Mutating a minibinder against an anti-sigma factor antagonist

The starting design was an 81-residue helical minibinder that laid its third and fourth helices against the anti-sigma factor antagonist of Mycolicibacterium psychrotolerans. All structures and binding outcomes here were computed, and none was measured in an experiment.

Target sequence: MIVVSDETTQADGHTALPSDRLFALDAIPMDGVVVLAARGEVDLTTAPVLADAIASHLAAAPYGLIVDLSNVDFLASAGMTVLLEGHQSARRSEKRFGVVADGRGTSRPMKLMGLDRELSLHATLSDALSDFR

Starting design: SDEEFERVLRLLEELIEAYEAGDKEGFEILLDRLRREVRSGDNSFIREFLRELERSPERFFEALITFRRLFRILEERRREE

Predicted structure:
């Protein structure tokens, strides 16, 4: 049940900690492709961090970028928007863009929203790397 | 479906308008409609949106705006097909 009638108390008690303790992002270069391995939760607070990393590493990677969400427990709509915008940016630069996701908190919501028709979703990193070749 | 995306986008616009106008009764009615659709078990878009809101209730309006943006992007790409 969602209650939206008074934000003051809930806002203070809820937001400050999850992104700092749960979110991490590592960049792994692999033969002209960069793999961005994320873990934790991608939400309103952490999605901008992912967006900045995509922009930086896409510019540096001659062939493209893979965003690996296998260790992400939750992907909010802000994160889905970041992935779609990353895909669009890659297309403008004539680079490839792949996403690895196979979890209930990531691939399932993306498929329900129709993102699998827009993005190259792969169940494993191995599959995503094979597609780049 | 295109109809489903358009219906959801309109509902999001109505929620945002009610919130900005301070229309508490209208906002609660619209939110109740979302809750009932989740309980009926079949609206996957609404279910995922409500789960997102439950995780960050203090940022409810930001989540509405973000979700509206996502739906607009997906709607536009569907029309290009």

Binder helix 3 reached from target L112 and M113 to target F74 and E41, and the following loop met target L44 and T45. Helix 4 crossed target S77, M80, L84 and M113 and ended near target E118. Each variant was made from the running best and compared with it, and all mutations were in the binder.

Variant 1 combined F45S and R55K in helix 3. F45 had rested on target L112 and M113, while R55 had formed a salt bridge with target E41 and leaned on F74. The variant ranked lower than the start and had no reliable pose. Serine probably gave up useful hydrophobic contact, though the lysine may also have contributed.

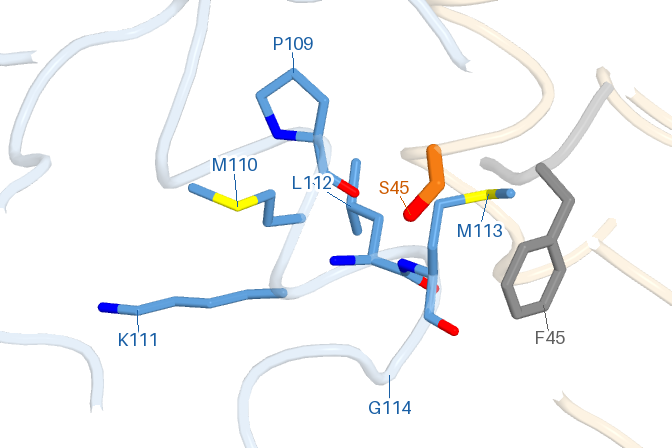
F45S laid onto the earlier pose near target L112 and M113, with the old side chain gray, the new one orange and target residues blue. In every panel, a dashed line is a polar contact in that particular model; the text follows the consensus of the predictions, so the two can differ.

Variant 2 carried R35F in helix 2 and T66L in helix 4. R35 had made no steady target contact, and T66 had touched target A78. Predicted affinity fell. The binder could not be placed with confidence, so the cause remained open.

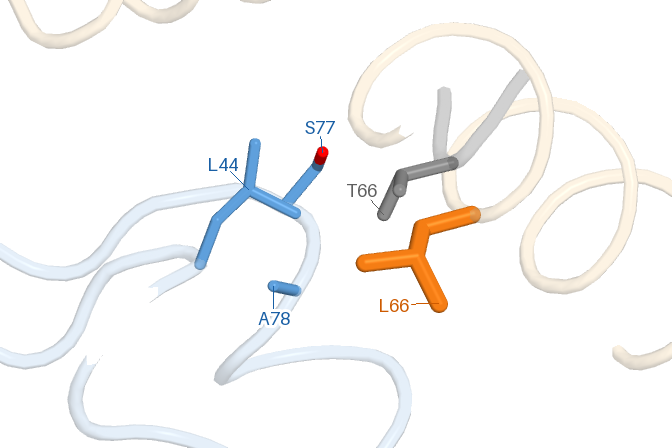
T66L beside target L44, S77 and A78.

Variant 3 made the single mutation L70Q in helix 4, where leucine had sat against target S77, M80 and M113. The predicted effect was negative. No dependable complex emerged, but a polar amide was presumably a poor partner for the target's methionines.

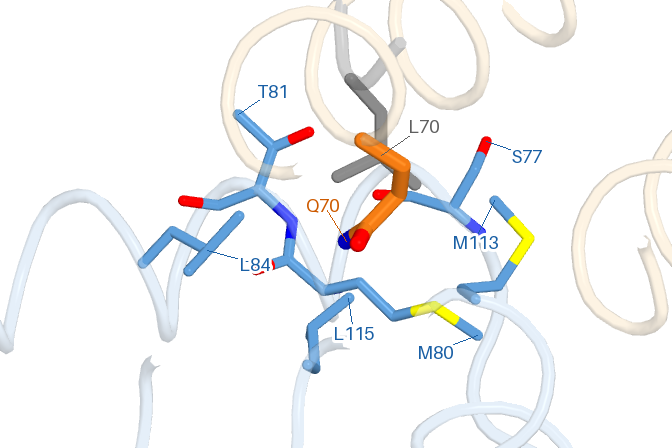
L70Q laid onto the earlier pose among target S77, M80, L84 and M113.

Variant 4 paired E52F with L70M. E52, in helix 3, had touched target A76 and hydrogen-bonded to both the backbone and side chain of target S77, a residue L70 also contacted. Predicted binding was reduced, and the pose was uncertain. Phenylalanine cannot make those hydrogen bonds, although its effect could not be separated from the methionine's.

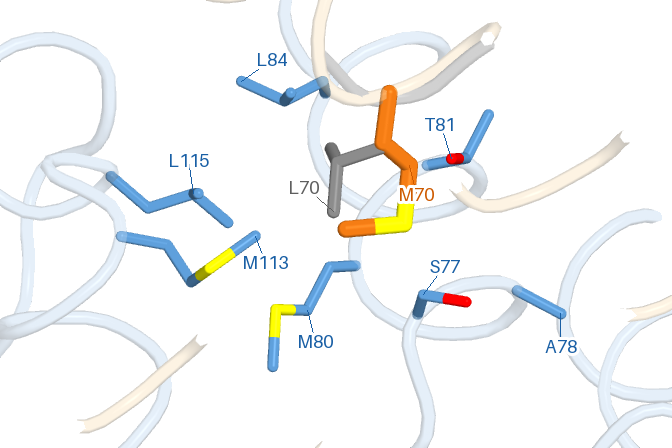
L70M laid onto the earlier pose near target S77, M80 and M113.

Variant 5 introduced L31M, at a helix 2 position without steady target contact, and R55A, at the arginine paired with target E41. It ranked lower. With no convincing pose to inspect, loss of the arginine's charge and reach was only a plausible explanation.

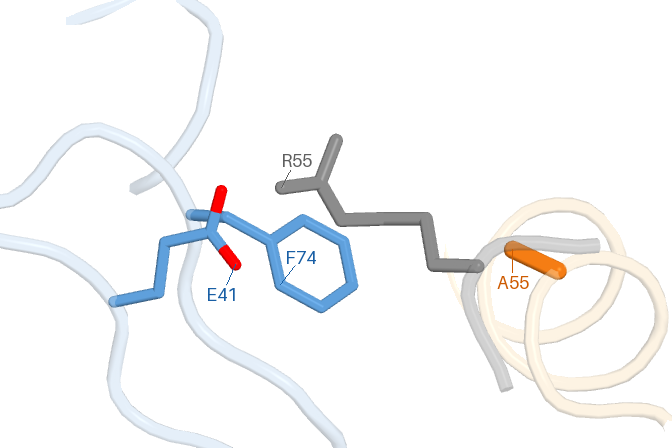
R55A laid onto the earlier pose beside target E41 and F74.

Variant 6 combined E28D and I73V. E28, in helix 2, had no lasting target partner, and I73, in helix 4, had only grazed target T81, L84 and Q88. Predicted affinity was lower, and the binder's placement was unresolved. The sparse original contacts did not explain this.

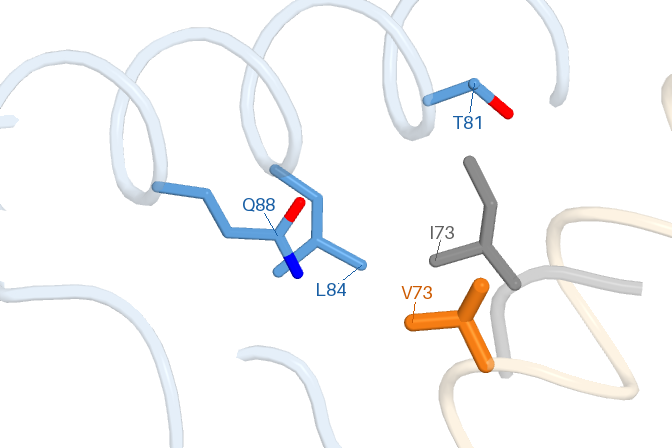
I73V near target T81, L84 and Q88.

Variant 7 carried E52K and L70M, again replacing the glutamate bonded to target S77 and the leucine against target M80 and M113. Predicted affinity fell, with no trustworthy pose. Lysine cannot accept hydrogen bonds as a carboxylate does, which may have mattered, but neither mutation was tested alone.

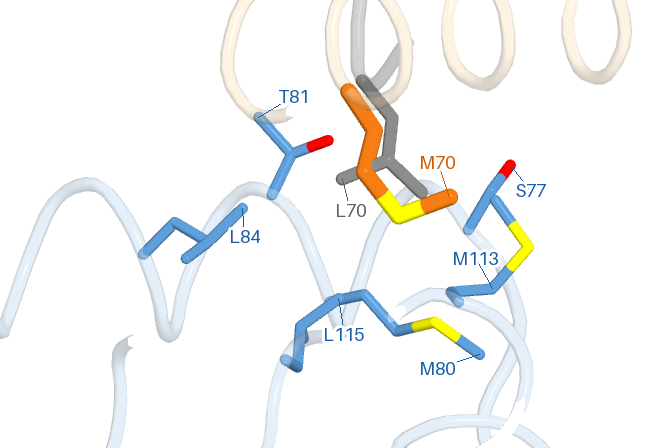
L70M among target S77, M80, L84 and M113.

Variant 8 brought together L31F, A63L and R77F. L31 had lacked steady contact; in helix 4, A63 had brushed target L44 and R77 had formed a salt bridge with target E118. Predicted binding was essentially unchanged, and the start remained the running best. L63 settled on target L44, F77 on target L84, H87 and E118, and binder F45 reached target P109. Meanwhile, the salt bridges to target E118 and E41 disappeared, and binder E52 lost packing against target A76 and S77. Gains and losses may have cancelled.

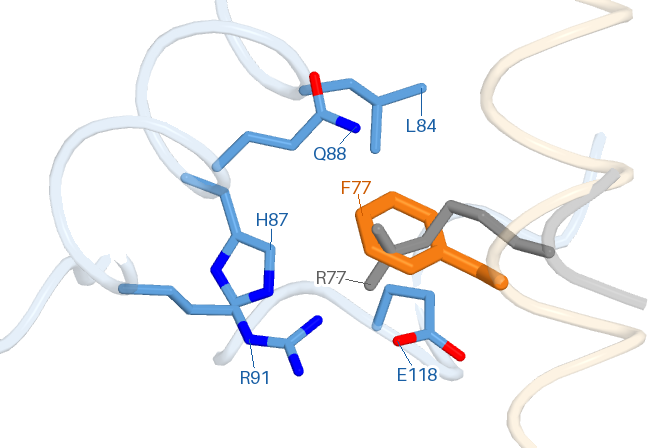
R77F beside target L84, H87 and E118.

Variant 9 joined S44P in helix 3 to E58D in the following loop. S44 had lightly touched target L112, and E58 had no steady partner on the target. The variant ranked lower and yielded no clear binding arrangement. Proline might have disturbed the helix, but the contacts offered no explanation.

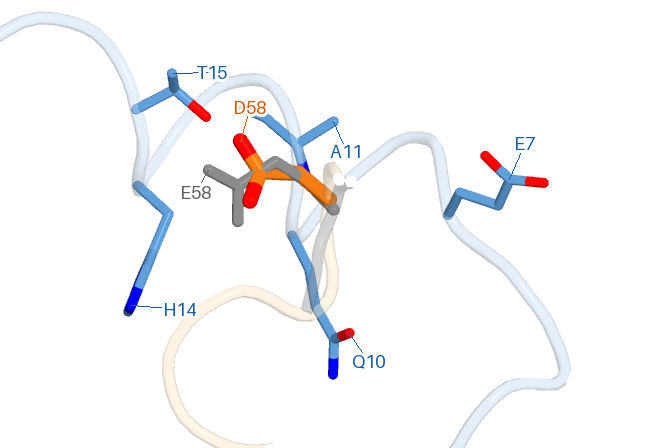
E58D laid onto the earlier pose, with target E7, Q10, A11, H14 and T15.

Variant 10 made F45I alone, replacing the ring that lay on target L112 and M113. Predicted affinity rose, and this became the running best. I45 kept both partners, while binder T66 gained a hydrogen bond to target S77 and binder L70 lost contact with target M113. Together with the serine variant, this suggested that the site suited a hydrophobic side chain, with a compact branched one fitting better than a ring.

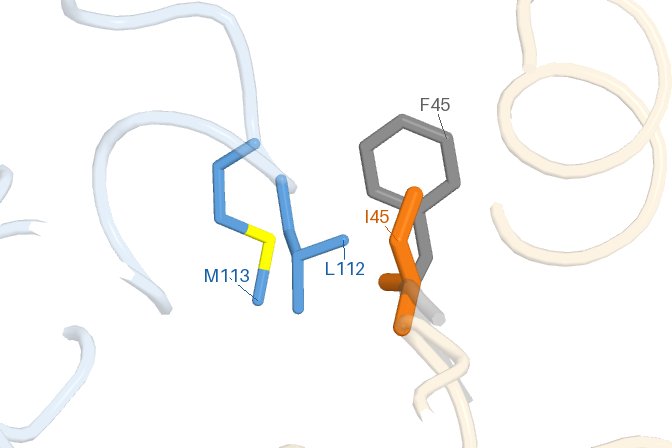
F45I against target L112 and M113.

Variant 11 added T66A and L70F. In the running best, T66 had touched target L44 and A78 and hydrogen-bonded to S77, while L70 had met target S77 and M80. The variant ranked higher, and both mutations were carried forward. F70 spread across target S77, M80, L84, M113 and L115. A66 only skimmed its former partners, and binder R69 left target T81. The ring's broader coverage of the hydrophobic patch probably outweighed those losses, though the mutations were not separated.

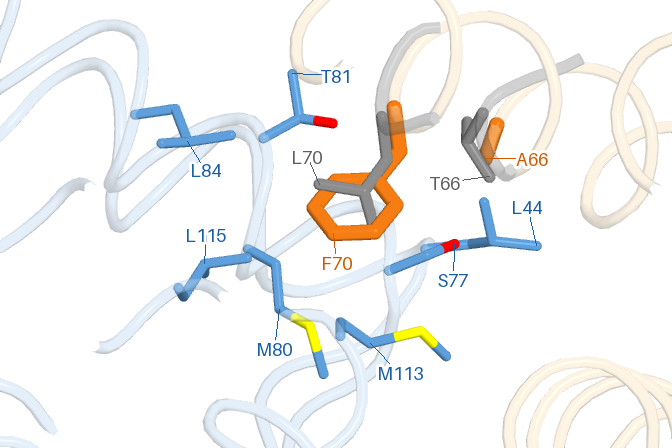
L70F and T66A with target L44, S77, M80, L84, M113 and L115.

Variant 12 combined E48D, R55N and R77N. E48, in helix 3, had rested on target L112, and R55 had paired with target E41. R77 had touched target L84, hydrogen-bonded to H87 and paired with E118, while lying near the like-charged target R91. Predicted affinity fell sharply, and no reliable pose remained. All the replacements were shorter, and neutralizing both arginines probably cost their salt bridges.

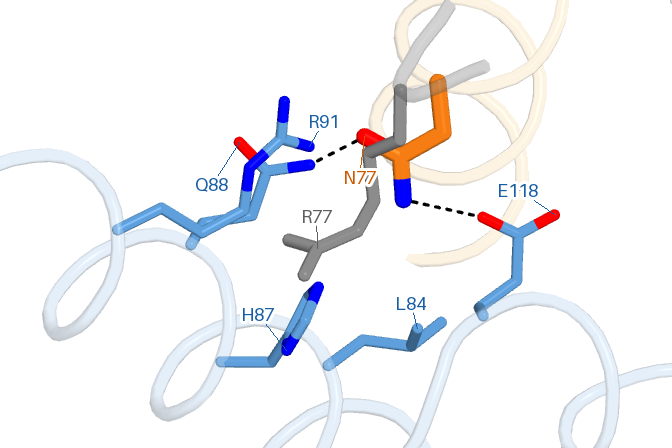
R77N near target L84, H87, R91 and E118.

Variant 13 carried I73L and E81Q. I73 had made glancing contact with target T81, L84 and E85, and the terminal E81 had placed its negative charge near target E118. The predicted effect was positive, making this the running best. L73 nestled against target L84, Q81 hydrogen-bonded to target E118, and binder E48 gained contact with target M113. Closer packing, relief of charge repulsion or both could account for the gain.

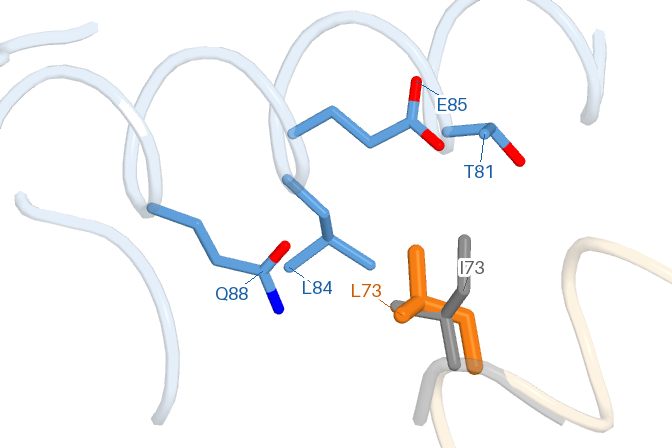
I73L beside target T81, L84, E85 and Q88.

Variant 14 paired E52G with F67L. E52 had lain against target F74 and A76 while hydrogen-bonding to S77, and F67, in helix 4, had contacted target S77 and M113. Predicted binding was greatly reduced. G52 scarcely reached target F74 and L67 only brushed target S77, although binder F70 picked up target T81. The smaller residues apparently gave up both hydrogen bonds and packing, and glycine may also have loosened helix 3.

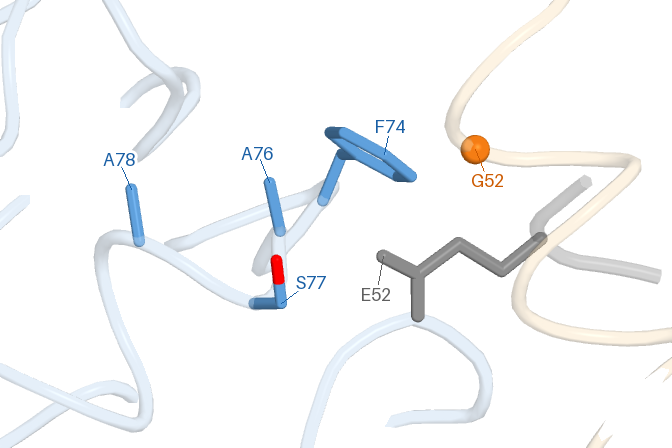
E52G near target F74, A76, S77 and A78.

Variant 15 introduced E52N, R55L and L73F, at residues whose target partners had included S77, E41 and L84, respectively. It ranked far lower. Its placement was too uncertain to assign contacts, but removing both charged groups from helix 3 probably disrupted their polar interactions. The part played by F73 was unknown.

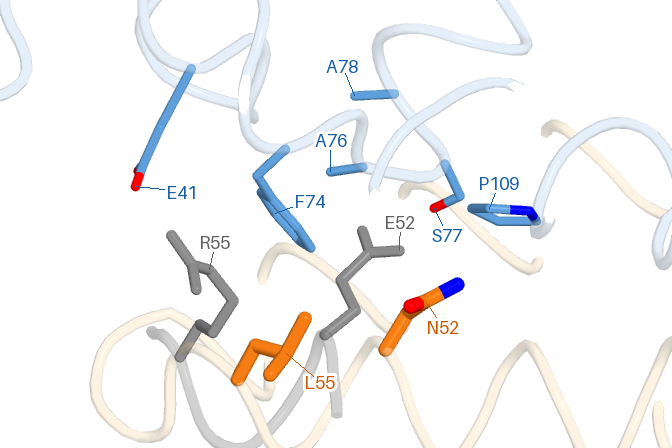
E52N and R55L with target E41, F74, A76 and S77.

Variant 16 combined E48L, F49V and F67W. E48 had lain on target P109, L112 and M113, its neighbor F49 had made no steady target contact, and F67 had touched target S77 and M113. Predicted affinity was much higher, and all three mutations entered the running best. L48 met target P109 and M113, W67 added target M80 to the old ring's partners, and V49 stayed off the interface. Binder F5 gained target M113 and binder L73 gained target T81, while I45 lost target L112, and E52 and F70 lost packing against target S77. Leucine likely suited the nonpolar surface better than a carboxylate, and tryptophan could fill more space, but no single mutation could be credited.

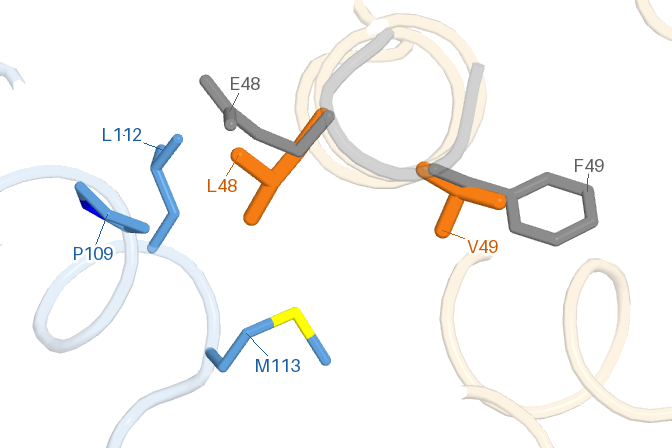
E48L and F49V with target P109, L112 and M113.

Variant 17 carried E14R, K24R and E52D. E14 and K24, in helices 1 and 2, had no steady target contacts, whereas E52 had touched target F74 and A76 and still hydrogen-bonded to S77. The predicted effect was strongly negative. D52 kept only target F74, and the new arginines stayed off the interface. Binder I45 and F70 regained target L112 and S77, respectively. Aspartate was probably too short to make the hydrogen bonds, though indirect effects of the other mutations could not be excluded.

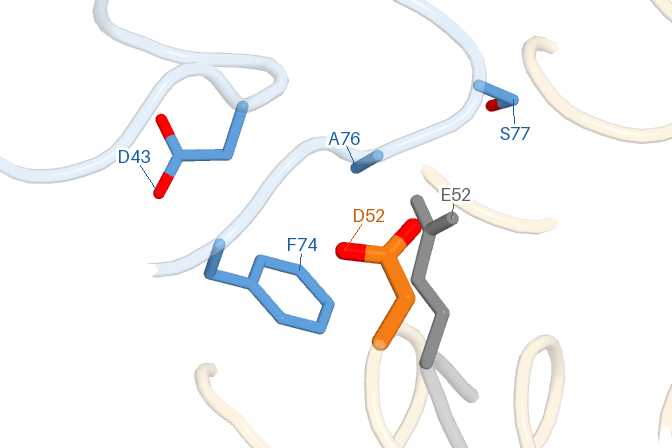
E52D near target D43, F74, A76 and S77.

The overall best was variant 16, which carried F45I, E48L, F49V, T66A, F67W, L70F, I73L and E81Q. It ranked far higher than the start, and its interface was predicted with confidence.

Final design: SDEEFERVLRLLEELIEAYEAGDKEGFEILLDRLRREVRSGDNSIIRLVLRELERSPERFFEALIAWRRFFRLLEERRREQ

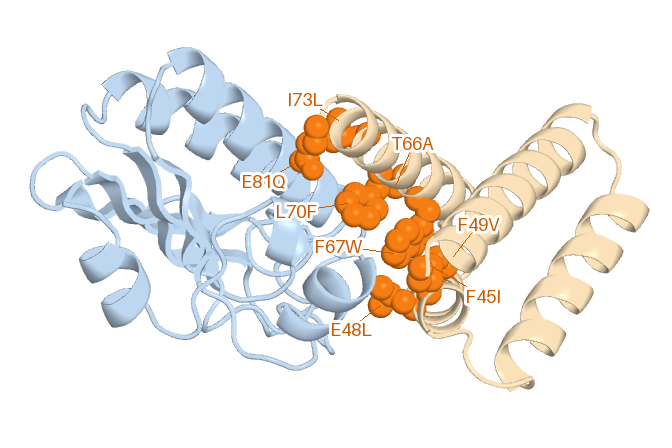
The final complex, with the target pale blue, the binder pale orange and side chains that differ from the start as orange spheres.

The predictions favored broad hydrophobic coverage of target M80, L84, P109, M113 and L115. On the binder, this meant aliphatic side chains at 45, 48 and 73 and large aromatics at 67 and 70, supported by the unchanged F5, F71 and L74. Among the retained mutations, only F45I was tested alone.

Around that patch, the predictions favored long polar binder residues: glutamate at 52 for target S77, arginine at 55 for target E41, and neutral glutamine at 81 for target E118. Binder R77 also paired with target E118, although phenylalanine was tolerated there in one combination. Every variant that replaced binder E52 or R55 ranked lower, always alongside other mutations. The predictions therefore argued against shortening or replacing those two residues, putting polar side chains at 45 or 70, or leaving a negative charge beside target E118.